# Editing a two-helix minibinder against a DUF7018 protein

The starting design is a 63-residue minibinder whose two helices lie against a helical surface of a DUF7018 domain-containing protein from Bacillales. Its first helix supplies most of the contacts, both charged and nonpolar, and its second adds nonpolar side chains.

Target sequence: MKAKKLICLAFPLMLVAGVGCSKDNTEEKKTETVSKTKMKVVLSEKQYPYYICEQMVEFQFKKDEFVANVLQASKDKDKVKDVLKSVDEIEEILDAIENIEVPSKYKDKQKVMLEGVSEARKGLESIKDSSKKDKTNIQESVTKTVGNLSTADIELWEPIVKEISKENPDAYEKALDNKMEQHKK

Starting design: NMSKEQVWERRRMFNDLLLEFIHYFKIHERLKAAGKPEDEERIAQLGAKLLELFMQIGAVLAL

Folding the sequences together gives this model.
């Protein structure tokens, strides 16, 4: 009845300070996609759990915003721009999950994370395609987007977050604390 | 302006709805991909159920 398998539980928030992800410029490759392609973040074994949990918290908040914006857009067509902004923000999170170099310890987990990115992108393509064409199947596009986003989150990513949290019990809690700090105004 | 406890509680309230949504979503997508005419009424019923669940999810977000 109560789902208590949620999460991280321990107390060690301050332990973790050093999370610098920008250490590495051993080689510069000339690519003309530099302005459009985010630089890869190189993660150590200590950094990966915290980075992923940050992306998961961000994704969860942005998914909730997407649903809320879709509901508002059904009442007010001027709000369609807010839906598309939510799509762009979710795409940025997906890019942040994709554009990392991970230690060998986490390569299998990262493979599952990337399956979730693919699943989520399929959902976002449905709503983007619908906004460009006429409105036939708008109901179906919303359903597909929410279905694919939720499949990525719950079926693919949540098991990974749970495994990470066993070894890094404060990672998700710290990500949530950081997110809540951003929202205090 | 939500506290951390409120965020956790809202996430928990979603869990059964999201699991139910994913369950019907997968069936709905499988039947659509198969494209059998005898499934058209069932596909329509599943689509309506998915919209109902989506509206319930939205109502929880408004709390």
């Amino acid at each position: 009845m109560k789902a208590k398998k949620l999460i991280c539980l321990a107390f060690p928030l301050m332990l973790v300070a050093g999370v610098g992800c920008s250490k590495d410029n051993t080689e510069e490759k000339k690519t003309e996609t530099v302005s459009k392609t985010k630089m890869k973040v190189v993660l150590s074994e200590k950094q990966y759990p915290y980075y992923i949990c940050e992306q998961m918290v961000e994704f969860q908040f942005k998914k909730d915003e997407f649903v809320a914006n879709v509901l508002q857009a059904s009442k007010d067509k001027d709000k369609v721009k807010d839906v598309l902004k939510s799509v762009d923000e979710i795409e940025e999170i997906l890019d942040a999950i994709e554009n990392i170099e991970v230690p060998s310890k986490y390569k299998d987990k990262q493979k599952v994370m990337l399956e979730g990115v693919s699943e989520a992108r399929k959902g976002l393509e449905s709503i983007k395609d619908s906004s460009k064409k006429d409105k036939t199947n708008i109901q179906e596009s919303v359903t597909k987007t929410v279905g694919n986003l939720s499949t990525a989150d719950i079926e693919l990513w949540e098991p990974i977050v749970k495994e990470i949290s066993k070894e890094n019990p404060d990672a998700y809690e710290k990500a949530l604390d950081n997110k809540m700090e951003q929202h205090k105004k | 302006n939500m506290s951390k406890e409120q965020v956790w509680e809202r996430r928990r309230m979603f869990n059964d709805l999201l699991l139910e949504f994913i369950h019907y979503f997968k069936i709905h997508e499988r039947l659509k991909a198969a494209g059998k005419p005898e499934d058209e009424e069932r596909i329509a019923q599943l689509g309506a159920k998915l919209l109902e669940l989506f509206m319930q999810i939205g109502a929880v977000l408004a709390l």

All structures and outcomes here come from computation, and none is a measurement of binding. Each mutant is made from, and compared with, the best design so far, called the reference.

## K32R

Binder Lys32, on the first helix, forms a salt bridge with target Glu140. What happens when arginine takes its place?

The ranking hardly moves, and the starting design remains the reference. Arg32 makes the same bridge, so either positive side chain seems to serve.

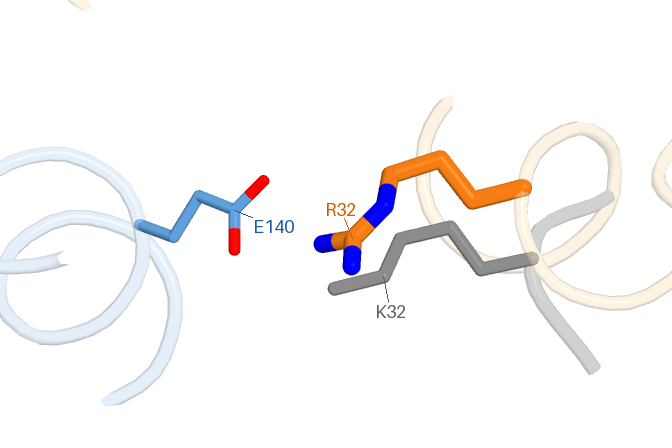
K32R beside target Glu140, with the old side chain in gray, the new one in orange and the target in blue. Throughout, dashed lines are the polar contacts of just the one model drawn; only those that persist from model to model count as bonds in the text.

## F54D

Binder Phe54, on the second helix, nestles among target Val67, Val70, Leu71, Val142 and Val146. How does aspartate fare there?

This mutant ranks worse and cannot be placed reliably on the target. A carboxylate probably gives up water among these nonpolar residues without finding a partner.

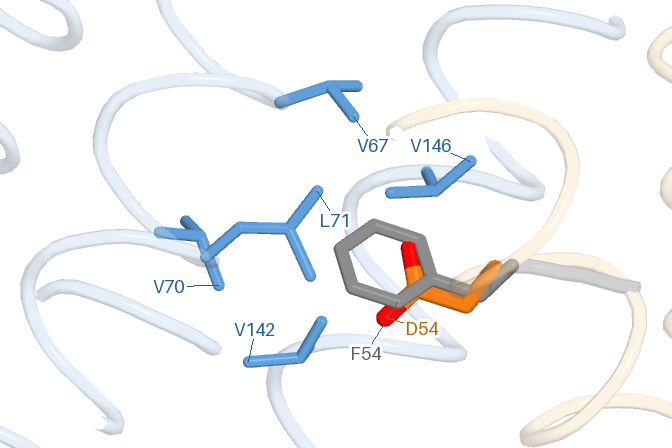
F54D laid onto the reference pose, with target Val67, Val70, Leu71, Val142 and Val146.

## F21Y

The first helix rests Phe21 against target Thr143, Val146 and Gly147. What does adding a hydroxyl to the ring do?

The predicted effect is positive, and F21Y is carried forward. Tyr21 still covers Val146 and Gly147 and now hydrogen-bonds to the backbone of Thr143. The gain plausibly comes from adding a polar contact while keeping the ring's packing.

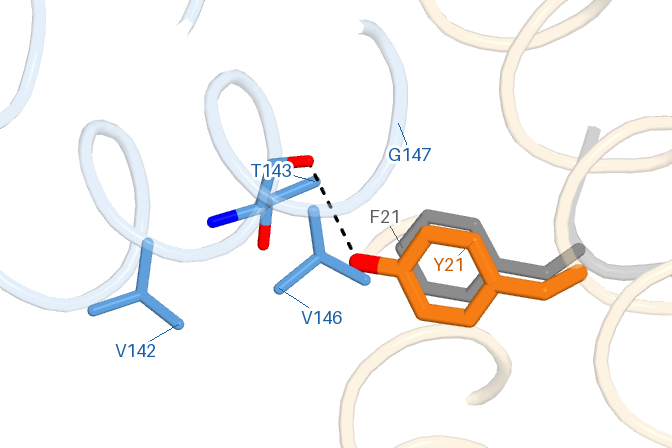
F21Y with target Val142, Thr143, Val146 and Gly147.

## F54A

What if binder Phe54, lying on the target's patch of valines and Leu71, shrinks to alanine?

The calculation strongly disfavors the edit and settles on no dependable pose. Alanine adds no charge, which suggests that the ring's bulk matters in its own right.

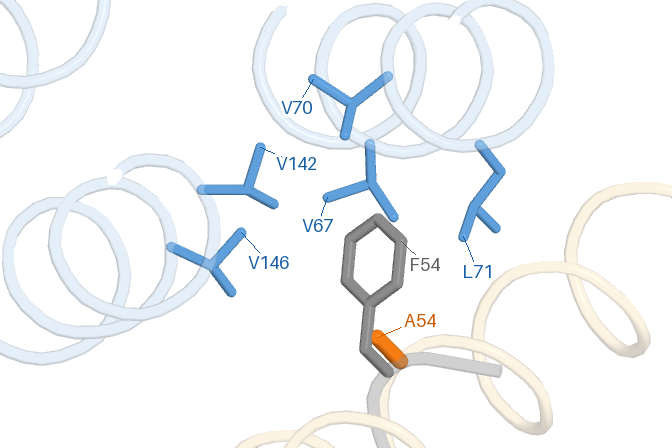
F54A with target Val67, Val70, Leu71, Val142 and Val146.

## L50Y

Binder Leu50, on the second helix, touches target Thr143. How does tyrosine compare?

It ranks far worse, and the binder's placement becomes uncertain. The larger, stiffer side chain may not fit here, although there are no reliable contacts to confirm that.

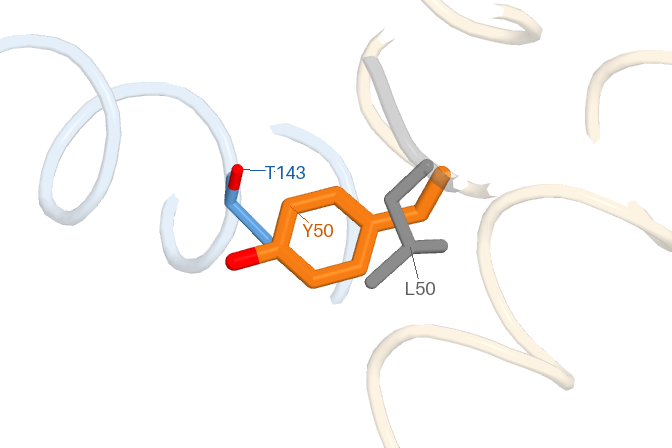
L50Y superimposed on the reference pose beside target Thr143.

## R11Y

In the reference, Arg11 of the first helix lies against target Gln60 and pairs with target Asp64. What follows from a change to tyrosine?

Affinity is expected to fall sharply, and no trustworthy pose emerges. The lost positive charge is a likely cause, perhaps compounded by a rigid ring replacing a flexible chain.

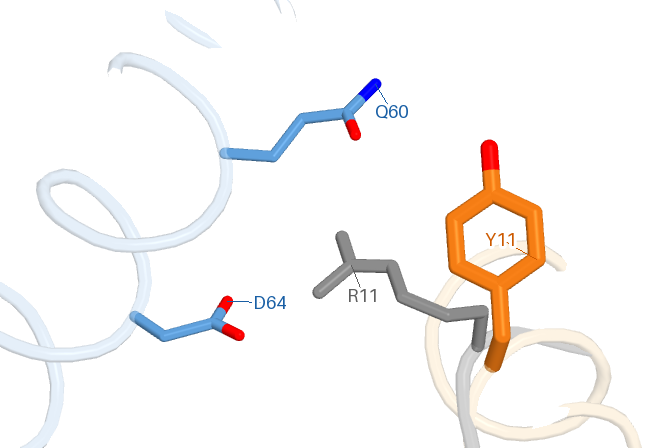
R11Y laid onto the reference pose, with target Gln60 and Asp64.

## K26N

Farther along that helix, binder Lys26 forms a salt bridge with target Glu155. What is the effect of asparagine?

It is computed to be highly unfavorable, leaving the complex poorly defined. Short, neutral asparagine presumably lacks both the reach and the charge to pair with the glutamate.

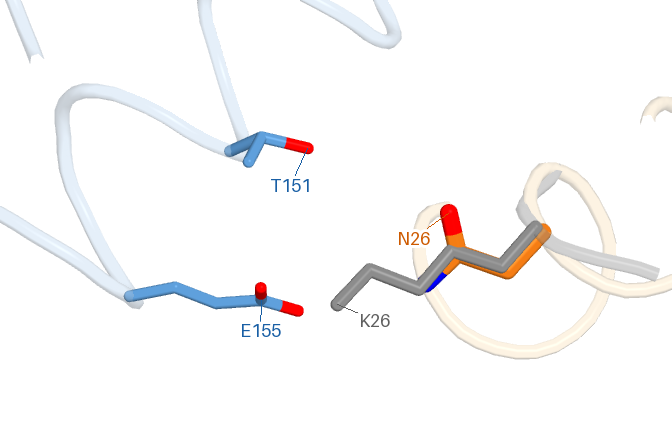
K26N with target Thr151 and Glu155.

## F54K

Lysine has a long hydrocarbon stem and a charged tip. How does it do in place of binder Phe54, against the target's valines and Leu71?

The mutant ranks far worse, with no convincing placement. With both charges and a small nonpolar group all disfavored, the patch appears to need a large hydrophobic partner.

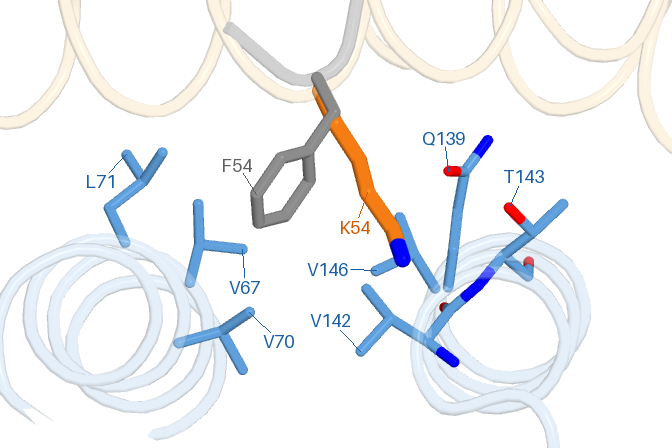
F54K laid onto the reference pose, with target Val67, Val70, Leu71, Gln139, Val142, Thr143 and Val146.

## L19R

Binder Leu19, on the first helix, only grazes target Ile154. What does arginine do here?

The calculation favors it, so the reference now carries F21Y and L19R. Arg19 lies against Ile154 and forms a salt bridge with target Glu158, while binder Leu18 gains contact with target Ser150. Arginine probably suits this spot because its stem can pack while its tip reaches an acid.

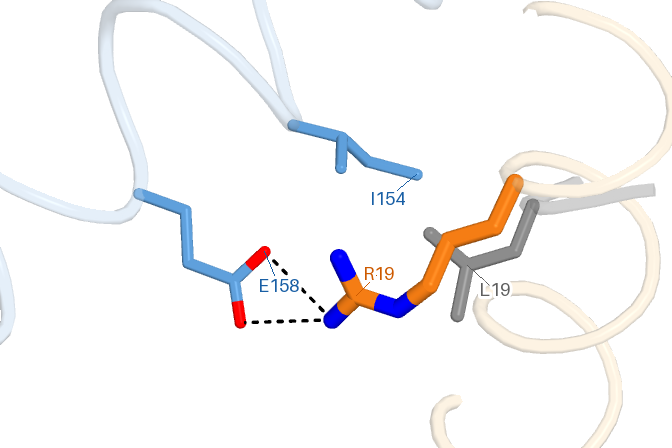
L19R with target Ile154 and Glu158.

## G58Y

Gly58, on the binder's second helix, makes only faint contact with target Val67 and Leu71. What comes of giving it a tyrosine side chain?

The predicted effect is negative, and glycine stays. Tyr58 does pack against target Val67, Ala68 and Leu71, so the contacts do not explain the result. Touching more of the target need not mean a better fit.

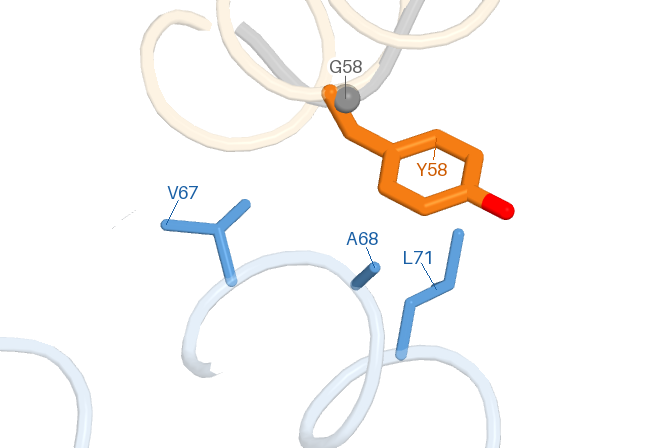
G58Y with target Val67, Ala68 and Leu71.

## F14L

Binder Phe14, on the first helix, presses against target Asp64. How does the smaller leucine rank?

It ranks far better, and F14L joins F21Y and L19R in the reference. Leu14 just brushes Asp64. Binder Ile22 gains contact with target Glu155, while binder Arg10 loses its bridge to Asp64 and binder Leu61 parts from target Ala68. These changes do not readily explain so large a gain. One possibility is that removing a bulky ring beside a carboxylate lets the helix settle more comfortably.

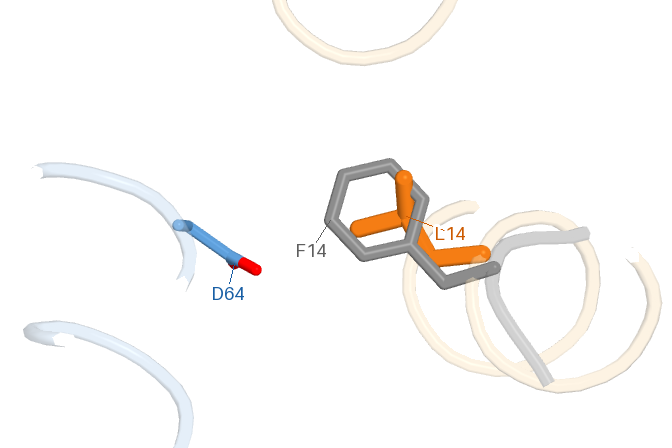
F14L beside target Asp64.

## R11N

Binder Arg11 touches target Gln60 and bridges to target Asp64, but it also sits near the like charge of target Lys63. What happens with neutral asparagine?

The edit is expected to reduce affinity and is not kept. Asn11 makes no lasting contact with the target. Together with R11Y, this suggests that arginine's reach and salt bridge outweigh any repulsion from Lys63.

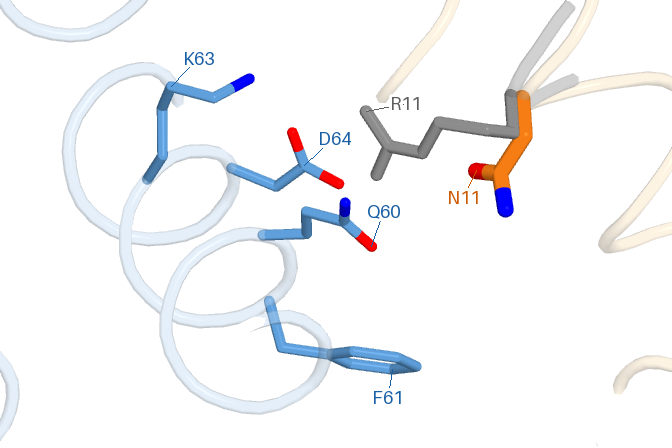
R11N with target Gln60, Phe61, Lys63 and Asp64.

## W8L

Early in the first helix, the reference's Trp8 leans on target Tyr172 and Leu176. What does a change to leucine bring?

The two designs rank about equally, so tryptophan stays. Leu8 keeps only the Leu176 contact, and binder Leu50 loses touch with target Thr143. Neither lost contact seems to contribute much.

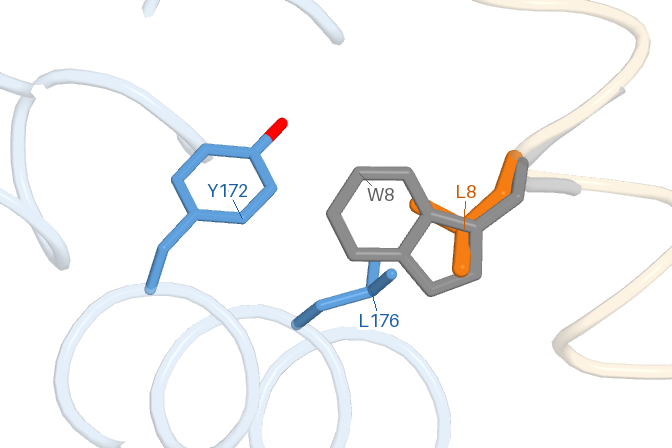
W8L with target Tyr172 and Leu176.

## L51Q

Leu51, on the second helix, has no consistent target partner in the reference. How does glutamine fare?

The predicted effect is about neutral, and the reference is unchanged. Gln51 touches and hydrogen-bonds to target Gln139, but such a bond may merely replace those that both amides would make with water.

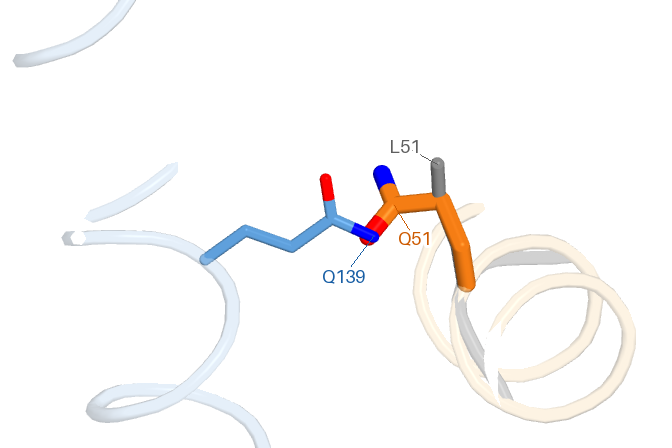
L51Q beside target Gln139.

## E29Q

Binder Glu29, on the first helix, now scarcely reaches target Lys144. What happens when glutamine removes its charge?

The calculation shows no real preference, and glutamate is retained. Gln29 is just as loosely associated with Lys144, suggesting that the charge adds little. Binder Tyr21 loses its hydrogen bond to target Thr143 and binder Leu50 its packing there, so that bond may not be the whole reason for tyrosine's advantage.

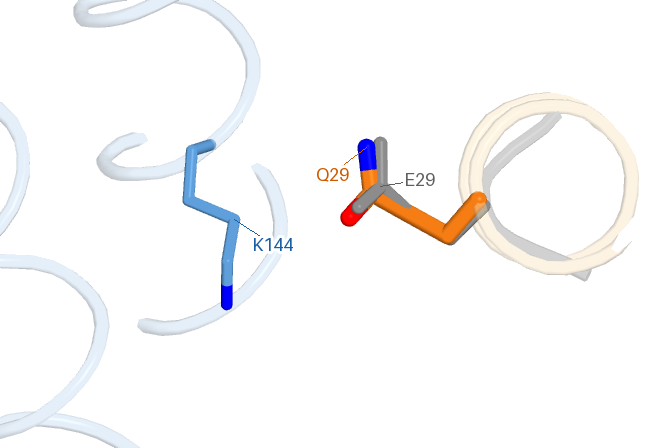
E29Q beside target Lys144.

## Y21T

Binder Tyr21 covers target Val146 and Gly147 and bonds to the backbone of target Thr143. How does threonine, which also has a hydroxyl, compare?

It is strongly disfavored by the calculation. Thr21 makes no sustained target contact, and binder Phe25 loses its contact with Thr143. The ring probably spans the gap to the target helix, where glycine leaves room for a flat side chain.

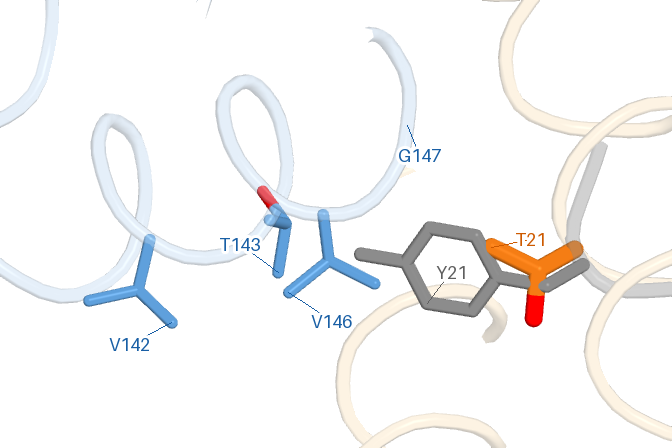
Y21T with target Val142, Thr143, Val146 and Gly147.

## F14L, L19R and F21Y together

The best design of the series carries these three edits. It ranks far better than the start, and its interface is predicted with confidence.

Final design: NMSKEQVWERRRMLNDLLREYIHYFKIHERLKAAGKPEDEERIAQLGAKLLELFMQIGAVLAL

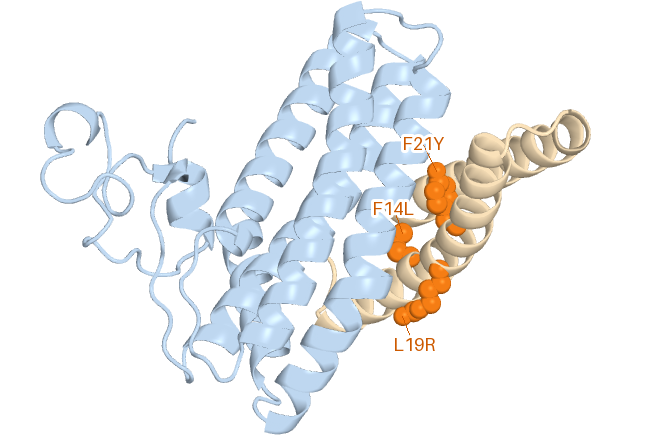
The whole final complex, with the target in pale blue, the binder in pale orange and the side chains of F14L, L19R and F21Y as orange spheres.

Against this target, the predictions favor two aromatic anchors on the binder. Phe54 covers the hydrophobic patch of target Val67, Val70, Leu71, Val142 and Val146, and a ring at position 21, preferably tyrosine, lies over target Val146 and Gly147. They also favor long, positive side chains facing the target's acids: binder Arg11 for Asp64, Arg19 for Glu158 and Lys26 for Glu155. At binder position 14, leucine is much preferred to phenylalanine.

Binder positions 8, 29, 32 and 51 each tolerate the one alternative tried. The calculation argues against shrinking either anchor, putting a charge at position 54, neutralizing position 11 or 26, and placing tyrosine at position 50 or 58.